One leucine, on a strand of a bacterial N-acetyltransferase domain-containing protein, lay where two loops of a 114-residue nanobody converged. That protein was the target and the nanobody the binder, each numbered sequentially rather than by an antibody scheme. Nothing was measured: the structures were predicted, and every effect came from comparing modelled interfaces.

Target sequence: MIRLASVEDAVALDHFFGELDRETRFMLYEAEERPSDIEGQRQRLEAMVAAPNQAMWLLVLAGEVQGFAVLIGGGLARNRHCALVVMGLRSSARGLGWGERLLRTQIAAAGELGIQRLELGVMAHNEVAHALYRKCGFRDEGLRRQAYRLDDGYVDEISMGLLLSPEAP

Starting binder: QVQLVESGGGLVQAEGSLRLSCLVSGDSSRVIELGWYRQAPGKQREFVARILFIFLVSYADSVRGRFTISKDNSKKTLYLQMGSLQPEDTAVYYCRLERLREYWGQGTQVTVSS

In silico complex, binder last:
Amino acid sequence: MIRLASVEDAVALDHFFGELDRETRFMLYEAEERPSDIEGQRQRLEAMVAAPNQAMWLLVLAGEVQGFAVLIGGGLARNRHCALVVMGLRSSARGLGWGERLLRTQIAAAGELGIQRLELGVMAHNEVAHALYRKCGFRDEGLRRQAYRLDDGYVDEISMGLLLSPEAP
Amino acid sequence: QVQLVESGGGLVQAEGSLRLSCLVSGDSSRVIELGWYRQAPGKQREFVARILFIFLVSYADSVRGRFTISKDNSKKTLYLQMGSLQPEDTAVYYCRLERLREYWGQGTQVTVSS
């Protein structure tokens, strides 16, 4: 099930991001421990839900959050039509088509929110995610050489964008 | 584009408090990370605290329980409230913003005397 996140998800999201960080090497946290701040997270979720060009969707399987996708829209009049896309899945949810379904849900919702441009970054070696984004219509827009330093060396980042059709005029 | 200007550093006695500010000018939206890093003389720059994906807060173990990160969107300012300061917290503190590229401020010096 793919659904919007709400303030009631604060505890589940705290757990989910802890597990996601252990499974991935995208360096969401540099320290392995996370502070617990459930009330602060509820307040920030409340602000996100109230914002006109931001939203988060959750993938829930068997009663547990297994993935997320968030739109982070522009705050200025000149960029309110743009949003960043961030998404991630637990390893157990990958390879089953959920990434595409979650991303397409985001794209459809972005159009309804008046967003006309989506943008993201993907590590160049993450061929599965890169292929998924291209399949969903994102195009490469640039390469940030040596954007991240990992234990084994540097990793490049590919910047990608998707232009949405304006609402039917 | 984006500019980051830190302020609020200074000299403080051990067990004292300071609040650092980072004014974000230009486009401060569509942010993956807003955070604080620090660099002591002769050491590598290290993570202190950050807000990811507009809501997820994390701290380095060395500052947990003593420092609090926050943001005031109306003032476009990221804060670091530092309490129970120790000489080991002496460093230049840098503000960082990331969306599709990273931006750094010039830093603000914090010196904690015994």
């Amino acid at each position: 099930m793919i659904r919007l996140a709400s303030v009631e998800d604060a505890v589940a999201l705290d757990h989910f991001f802890g597990e996601l960080d252990r499974e991935t090497r995208f360096m969401l946290y540099e320290a392995e421990e996370r502070p617990s701040d459930i009330e602060g997270q509820r307040q920030r979720l409340e602000a996100m839900v109230a914002a006109p060009n931001q939203a988060m969707w959750l993938l829930v399987l068997a009663g547990e959050v297994q993935g997320f996708a968030v739109l982070i829209g522009g705050g200025l009049a000149r960029n309110r039509h743009c949003a960043l896309v961030v998404m991630g899945l637990r390893s157990s949810a990958r390879g089953l088509g959920w990434g595409e379904r979650l991303l397409r849900t985001q794209i459809a919702a972005a159009g309804e929110l008046g967003i006309q441009r989506l943008e993201l970054g993907v590590m160049a070696h993450n061929e599965v995610a890169h292929a998924l984004y291209r399949k969903c219509g994102f195009r490469d827009e640039g390469l940030r050489r040596q954007a991240y330093r990992l234990d084994d060396g540097y990793v490049d980042e590919i910047s990608m964008g998707l232009l949405l059709s304006p609402e039917a005029p | 584009q984006v500019q980051l200007v830190e302020s609020g550093g200074g000299l403080v006695q051990a067990e004292g408090s300071l609040r650092l500010s980072c004014l974000v000018s230009g486009d401060s939206s569509r942010v993956i990370e807003l955070g604080w890093y620090r660099q002591a003389p002769g050491k590598q720059r290290e993570f202190v605290a950050r807000i990811l994906f507009i809501f997820l807060v994390s701290y380095a173990d060395s500052v947990r329980g003593r420092f609090t990160i926050s943001k005031d969107n109306s003032k476009k300012t990221l804060y670091l409230q530092m309490g129970s300061l120790q000489p080991e917290d002496t460093a230049v503190y840098y503000c960082r913003l990331e969306r599709l590229r990273e931006y750094w401020g010039q830093g603000t010096q914090v010196t904690v005397s015994s």

The leucine, target L84, met both CDR1 and CDR3, while CDR2 lay against a largely hydrophobic patch that included target F17, F68 and V86. Each trial mutated the running best, initially the starting binder, and was compared with it.

## Trial 1: Positions 53 and 100

Adding F53Y+L100K was predicted to weaken binding, and neither was kept. Binder F53 had rested on target F17, F68 and V86, and binder L100 on target L84, E119 and L120. The variant could not be placed reliably. Both mutations brought polar groups into largely nonpolar surroundings, so either might have been responsible.

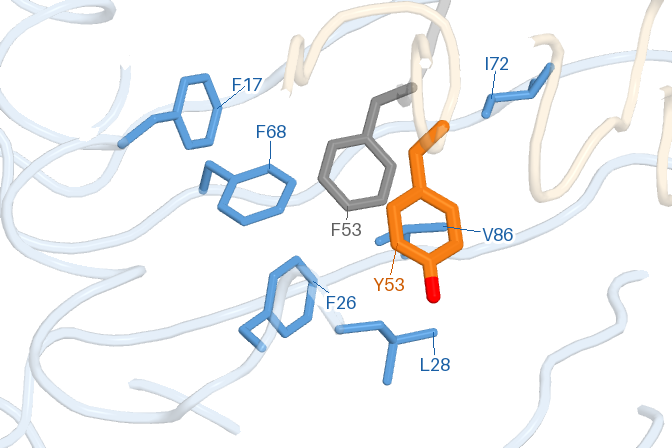
F53Y near target F17, F68 and V86, with the old side chain gray, the new one orange and target residues blue. These views use one predicted model apiece and draw its polar contacts as dashes; a bond that most other predictions lack is treated as absent in the text.

## Trial 2: Position 30

As for R30M, predicted binding improved, making this the running best. In CDR1, methionine gave up arginine's salt bridge to target E119, kept its contacts with G73, G74, C82 and L84, and added A83. This mostly nonpolar surface apparently suited a flexible, uncharged chain.

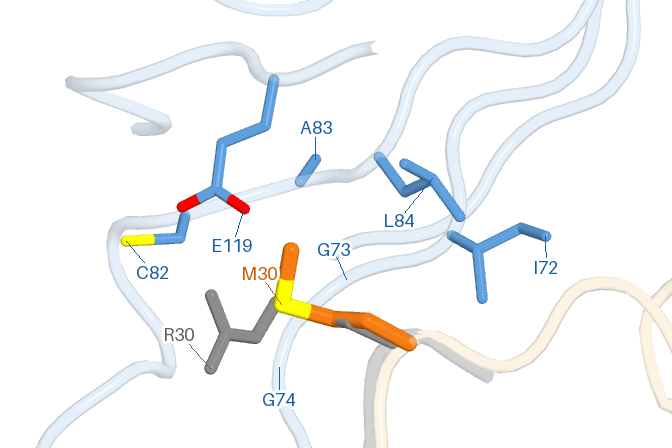
R30M among target G73, G74, C82, A83, L84 and E119.

## Trial 3: Position 57

With V57I, modelled binding held steady, and valine stayed. The longer CDR2 side chain still met target R44, but a backbone hydrogen bond to target Q41 disappeared, as did binder F55's contact with target M48.

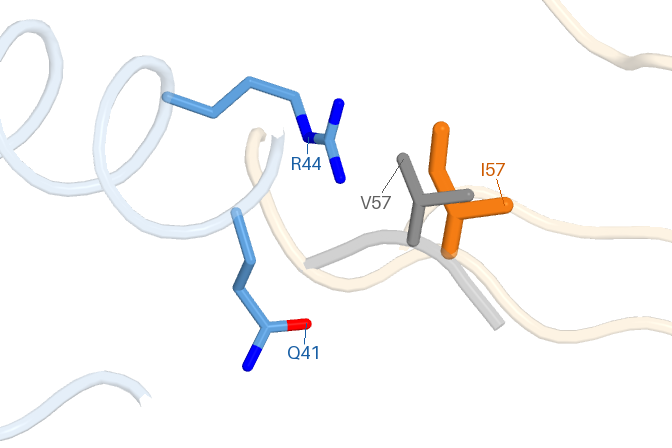
V57I beside target Q41 and R44.

## Trial 4: Positions 27, 30 and 99

Once D27S+M30I+R99L was introduced, the predicted interaction weakened sharply, and the set was discarded. Binder D27 had hydrogen-bonded to target N79, M30 had covered the surface around target C82, and R99 had grazed target L84. Shorter serine or branched isoleucine may have fitted poorly, but no dependable pose emerged to show it.

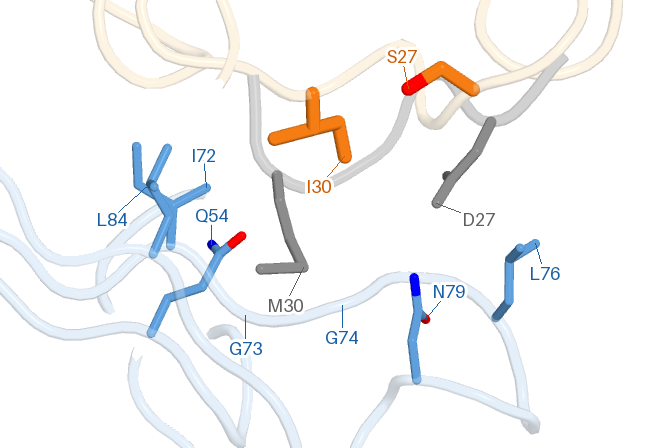
M30I and D27S, overlaid on the earlier pose, near target G73, G74, L76, N79 and L84.

## Trial 5: Positions 52, 55 and 96

Adding L52W+F55N+R96Y was expected to make binding far weaker, so the running best stood. Binder L52 and R96 had lacked stable contacts, whereas F55 had lain against target R44, L45, M48 and M56. Replacing that ring with a small amide was a plausible cause, although the variant's position was uncertain and the new aromatics could also have interfered.

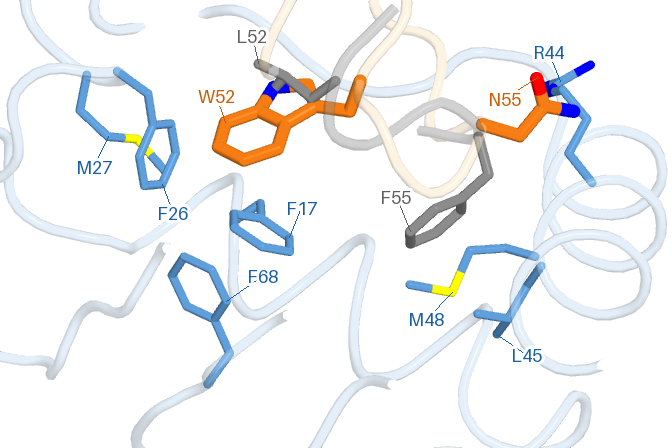
F55N and L52W, overlaid on the earlier pose, near target F17, R44, L45 and M48.

## Trial 6: Position 53

In the case of F53L, computed binding improved, and the mutation was carried forward. Leucine retained target F17, F68 and V86 while releasing F26 and V70. Binder L52 now reached target Y29, and binder S58 hydrogen-bonded to target E33, suggesting that a smaller hydrophobe let CDR2 settle better.

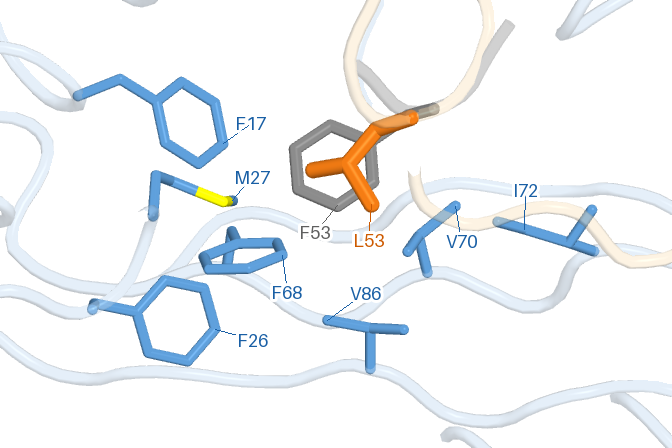
F53L among target F17, F26, F68, V70 and V86.

## Trial 7: Position 56

With L56Y, predicted binding was about the same, and leucine remained. Tyrosine extended this CDR2 contact from target F17 to D14 and Q41. However, binder R50 and S58 lost their polar links to target E33, and binder L52 left target Y29, perhaps cancelling the gain.

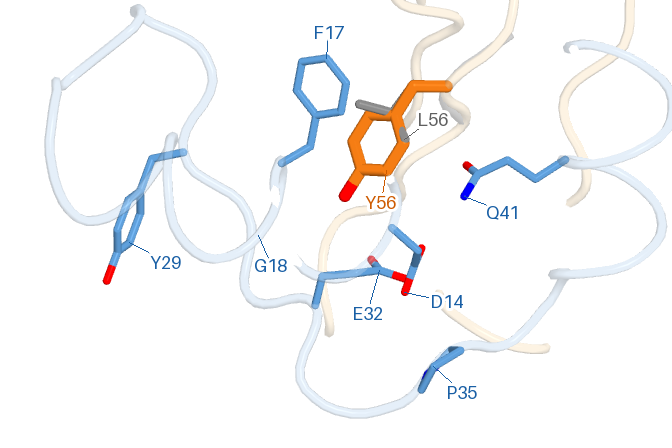
L56Y near target D14, F17 and Q41.

## Trial 8: Positions 52, 98 and 101

Once L52F+E98K+R101H was introduced, the modelled interaction strengthened, and all three were kept. In CDR3, K98 removed a like-charge pairing with target E157, though it lost glutamate's hydrogen bond to Y148 and sat near the positive R144. Binder H101 met target R44's more distant counterpart, R144, as arginine had, but with less positive charge. Binder F52 lost leucine's contact with target Y29. Relief of repulsion may have helped, but no mutation could be credited individually.

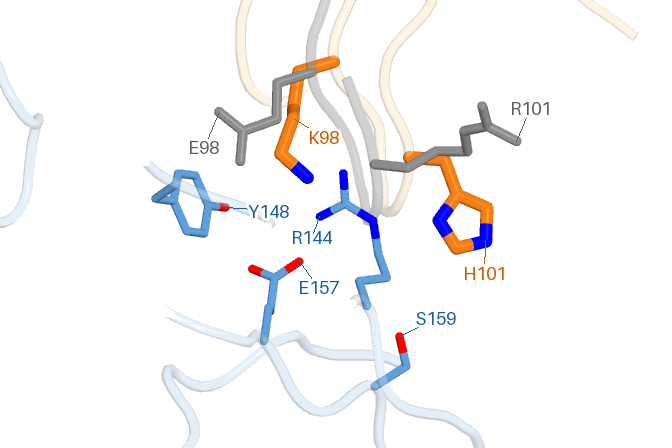
E98K and R101H near target R144, Y148, E157 and S159.

## Trial 9: Position 27

Adding D27L was predicted to weaken binding, and aspartate was retained. It had leaned on target L76 and hydrogen-bonded to N79. Leucine, unable to form that bond, only brushed L76, and binder S29 slipped off target G74. New contacts elsewhere, including a salt bridge from binder R99 to target E119, apparently did not compensate.

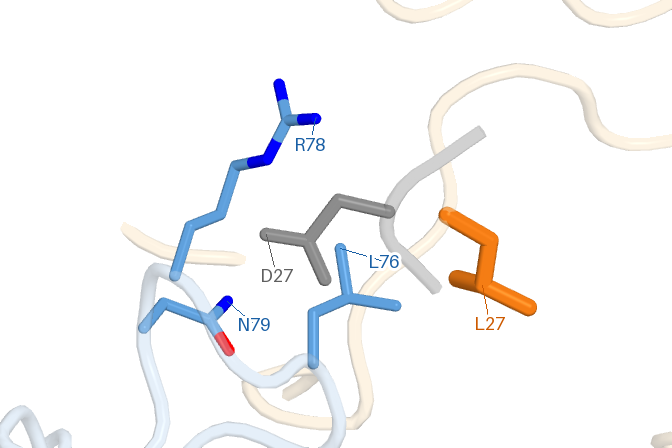
D27L beside target L76, R78 and N79.

## Trial 10: Positions 34 and 54

As for L34I+I54G, computed binding improved, giving a new running best. Binder position 34 made no lasting contact either way. In CDR2, glycine abandoned isoleucine's contact with target M48 and only skimmed R44. The contacts did not explain the gain, though glycine's backbone freedom might have eased the loop.

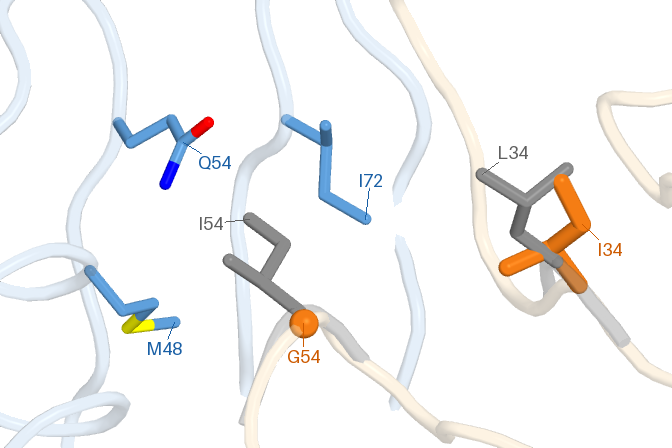
I54G and L34I, with target M48, Q54 and I72.

## Trial 11: Position 30

With M30F, predicted binding weakened, so methionine stayed. The ring touched every target residue that methionine had, plus N79. Wider coverage was not enough, possibly because a rigid ring followed this surface less comfortably than a flexible chain.

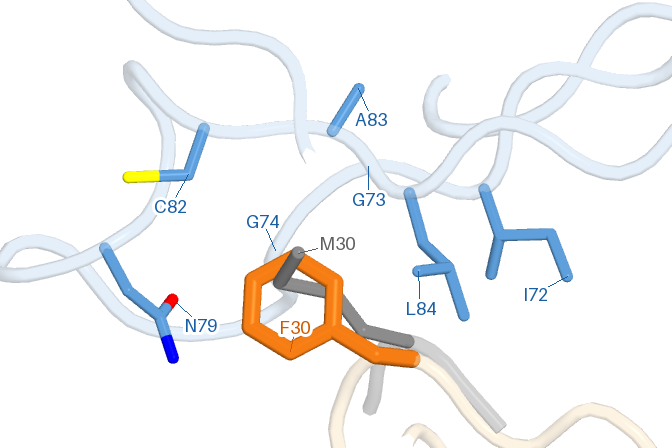
M30F among target G73, G74, N79, C82, A83 and L84.

## Trial 12: Position 54

Once G54V was introduced, the modelled interaction weakened, and glycine was retained. Valine restored contact with target M48, which binder F55 also regained. Since the earlier gain had accompanied the loss of isoleucine here, a β-branched residue may have constrained the loop more than its packing repaid.

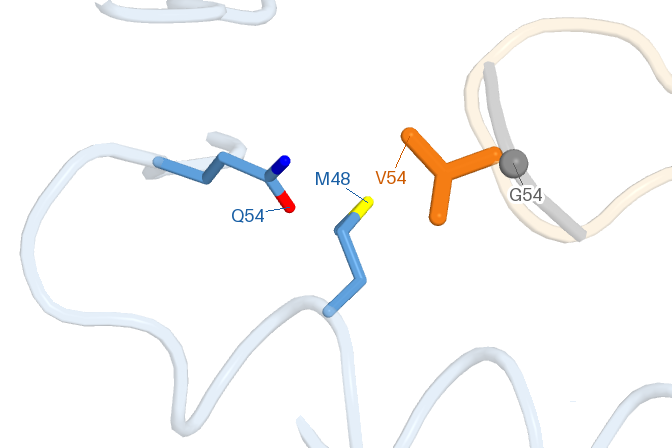
G54V near target M48 and Q54.

## Trial 13: Position 50

Adding R50F was expected to make little difference to binding, and it was not adopted. Both CDR2 side chains lay against target Y29, and phenylalanine also reached M27. Neither charge nor aromaticity seemed decisive here.

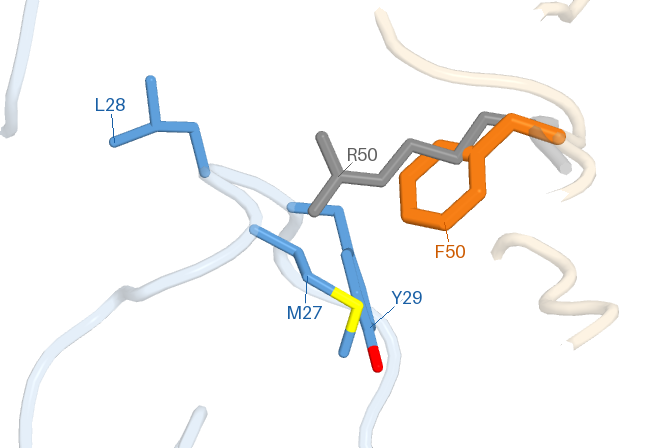
R50F beside target M27, L28 and Y29.

## Trial 14: Position 57

In the case of V57I, now in a changed background, predicted binding was essentially unaffected, and valine stayed. Isoleucine pressed on target R44, where valine had only grazed R34 and R44. Binder F47 gained target Y29, but binder L53 lost target V86, an apparently even exchange.

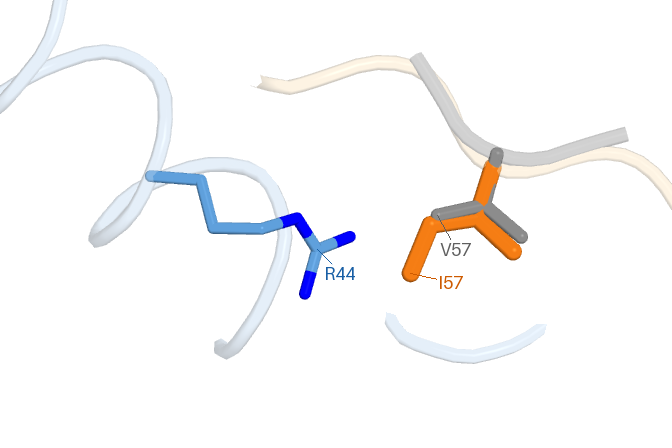
V57I beside target R44.

## Trial 15: Positions 30, 32 and 57

With M30L+I32L+V57Y, computed binding weakened greatly, and the set was dropped. Binder L30 kept methionine's contacts and added target N79, while Y57 lay on target R44. Binder L32 held target V86 but lost L84. In CDR2, F52 left target F17, and L53 left target F68 and V86. Disruption of this hydrophobic cluster probably mattered, whichever mutation caused it.

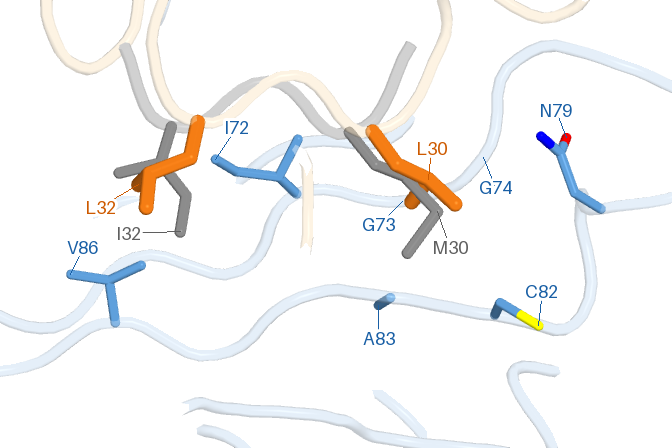
M30L and I32L near target G73, G74, N79, C82, A83 and V86.

## Trial 16: Positions 31 and 57

Once V31T+V57I was introduced, the predicted interaction persisted much as before, and neither was kept. In CDR1, threonine grazed target I72 as valine had, so its hydroxyl seemed tolerated. Binder I57 again met target R44, and binder L53 again lost target V86, perhaps offset by contacts gained at target Y29, E32 and R34.

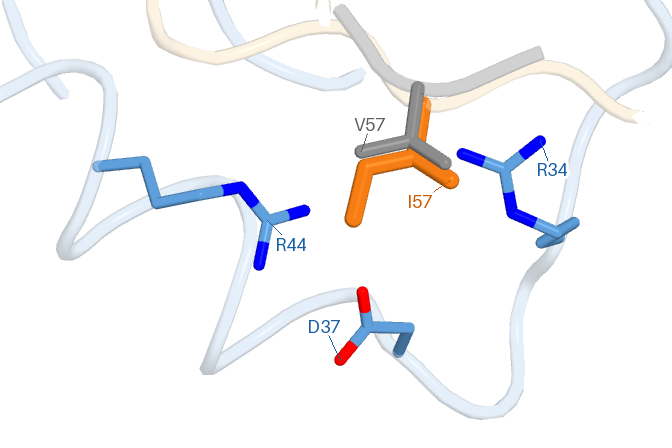
V57I near target R34, D37 and R44.

## The resulting design

The overall best came from trial 10 and carried R30M+L34I+L52F+F53L+I54G+E98K+R101H. It was predicted to bind far better than the starting binder, with moderate confidence in the interface.

Final binder: QVQLVESGGGLVQAEGSLRLSCLVSGDSSMVIEIGWYRQAPGKQREFVARIFLGFLVSYADSVRGRFTISKDNSKKTLYLQMGSLQPEDTAVYYCRLKRLHEYWGQGTQVTVSS

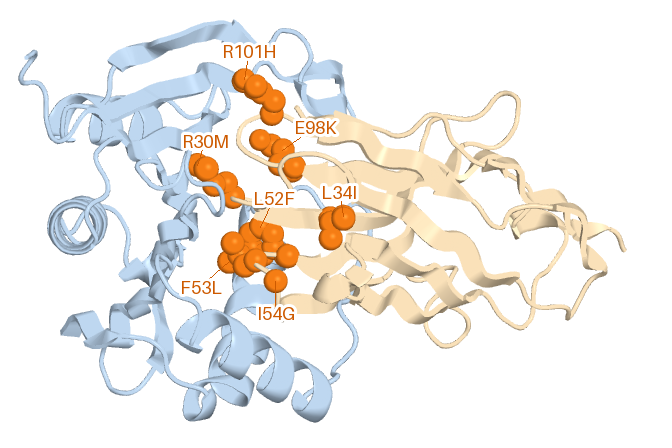
The final complex, with the target pale blue, the binder pale orange and side chains differing from the start as orange spheres.

The predictions favored hydrophobic side chains of suitable shape. Around target L84, these were binder I32, L100 and a flexible M30, which outperformed both arginine and phenylalanine. In CDR2, the final model placed F52 on target F17 and M27, a compact L53 on F68 and V86, and an aromatic F55 on L13, R44, L45 and M56, with glycine preferred between L53 and F55.

Polar residues completed the modelled interface. Binder D27 and S29 hydrogen-bonded to target N79, and H101 to target R144. Binder K98, although still near R144, now hydrogen-bonded to target Y148 and formed a salt bridge with E157. Binder positions 31, 50, 56 and 57 tolerated some substitution without benefit.

The predictions argued against leucine at binder position 27, a ring at 30 and valine at 54. Less certainly, because the mutations came in groups, they discouraged polar replacements at 53, 55 and 100 and reshaping I32. Above all, they favored keeping the hydrophobic cluster seated over simply touching more of the target.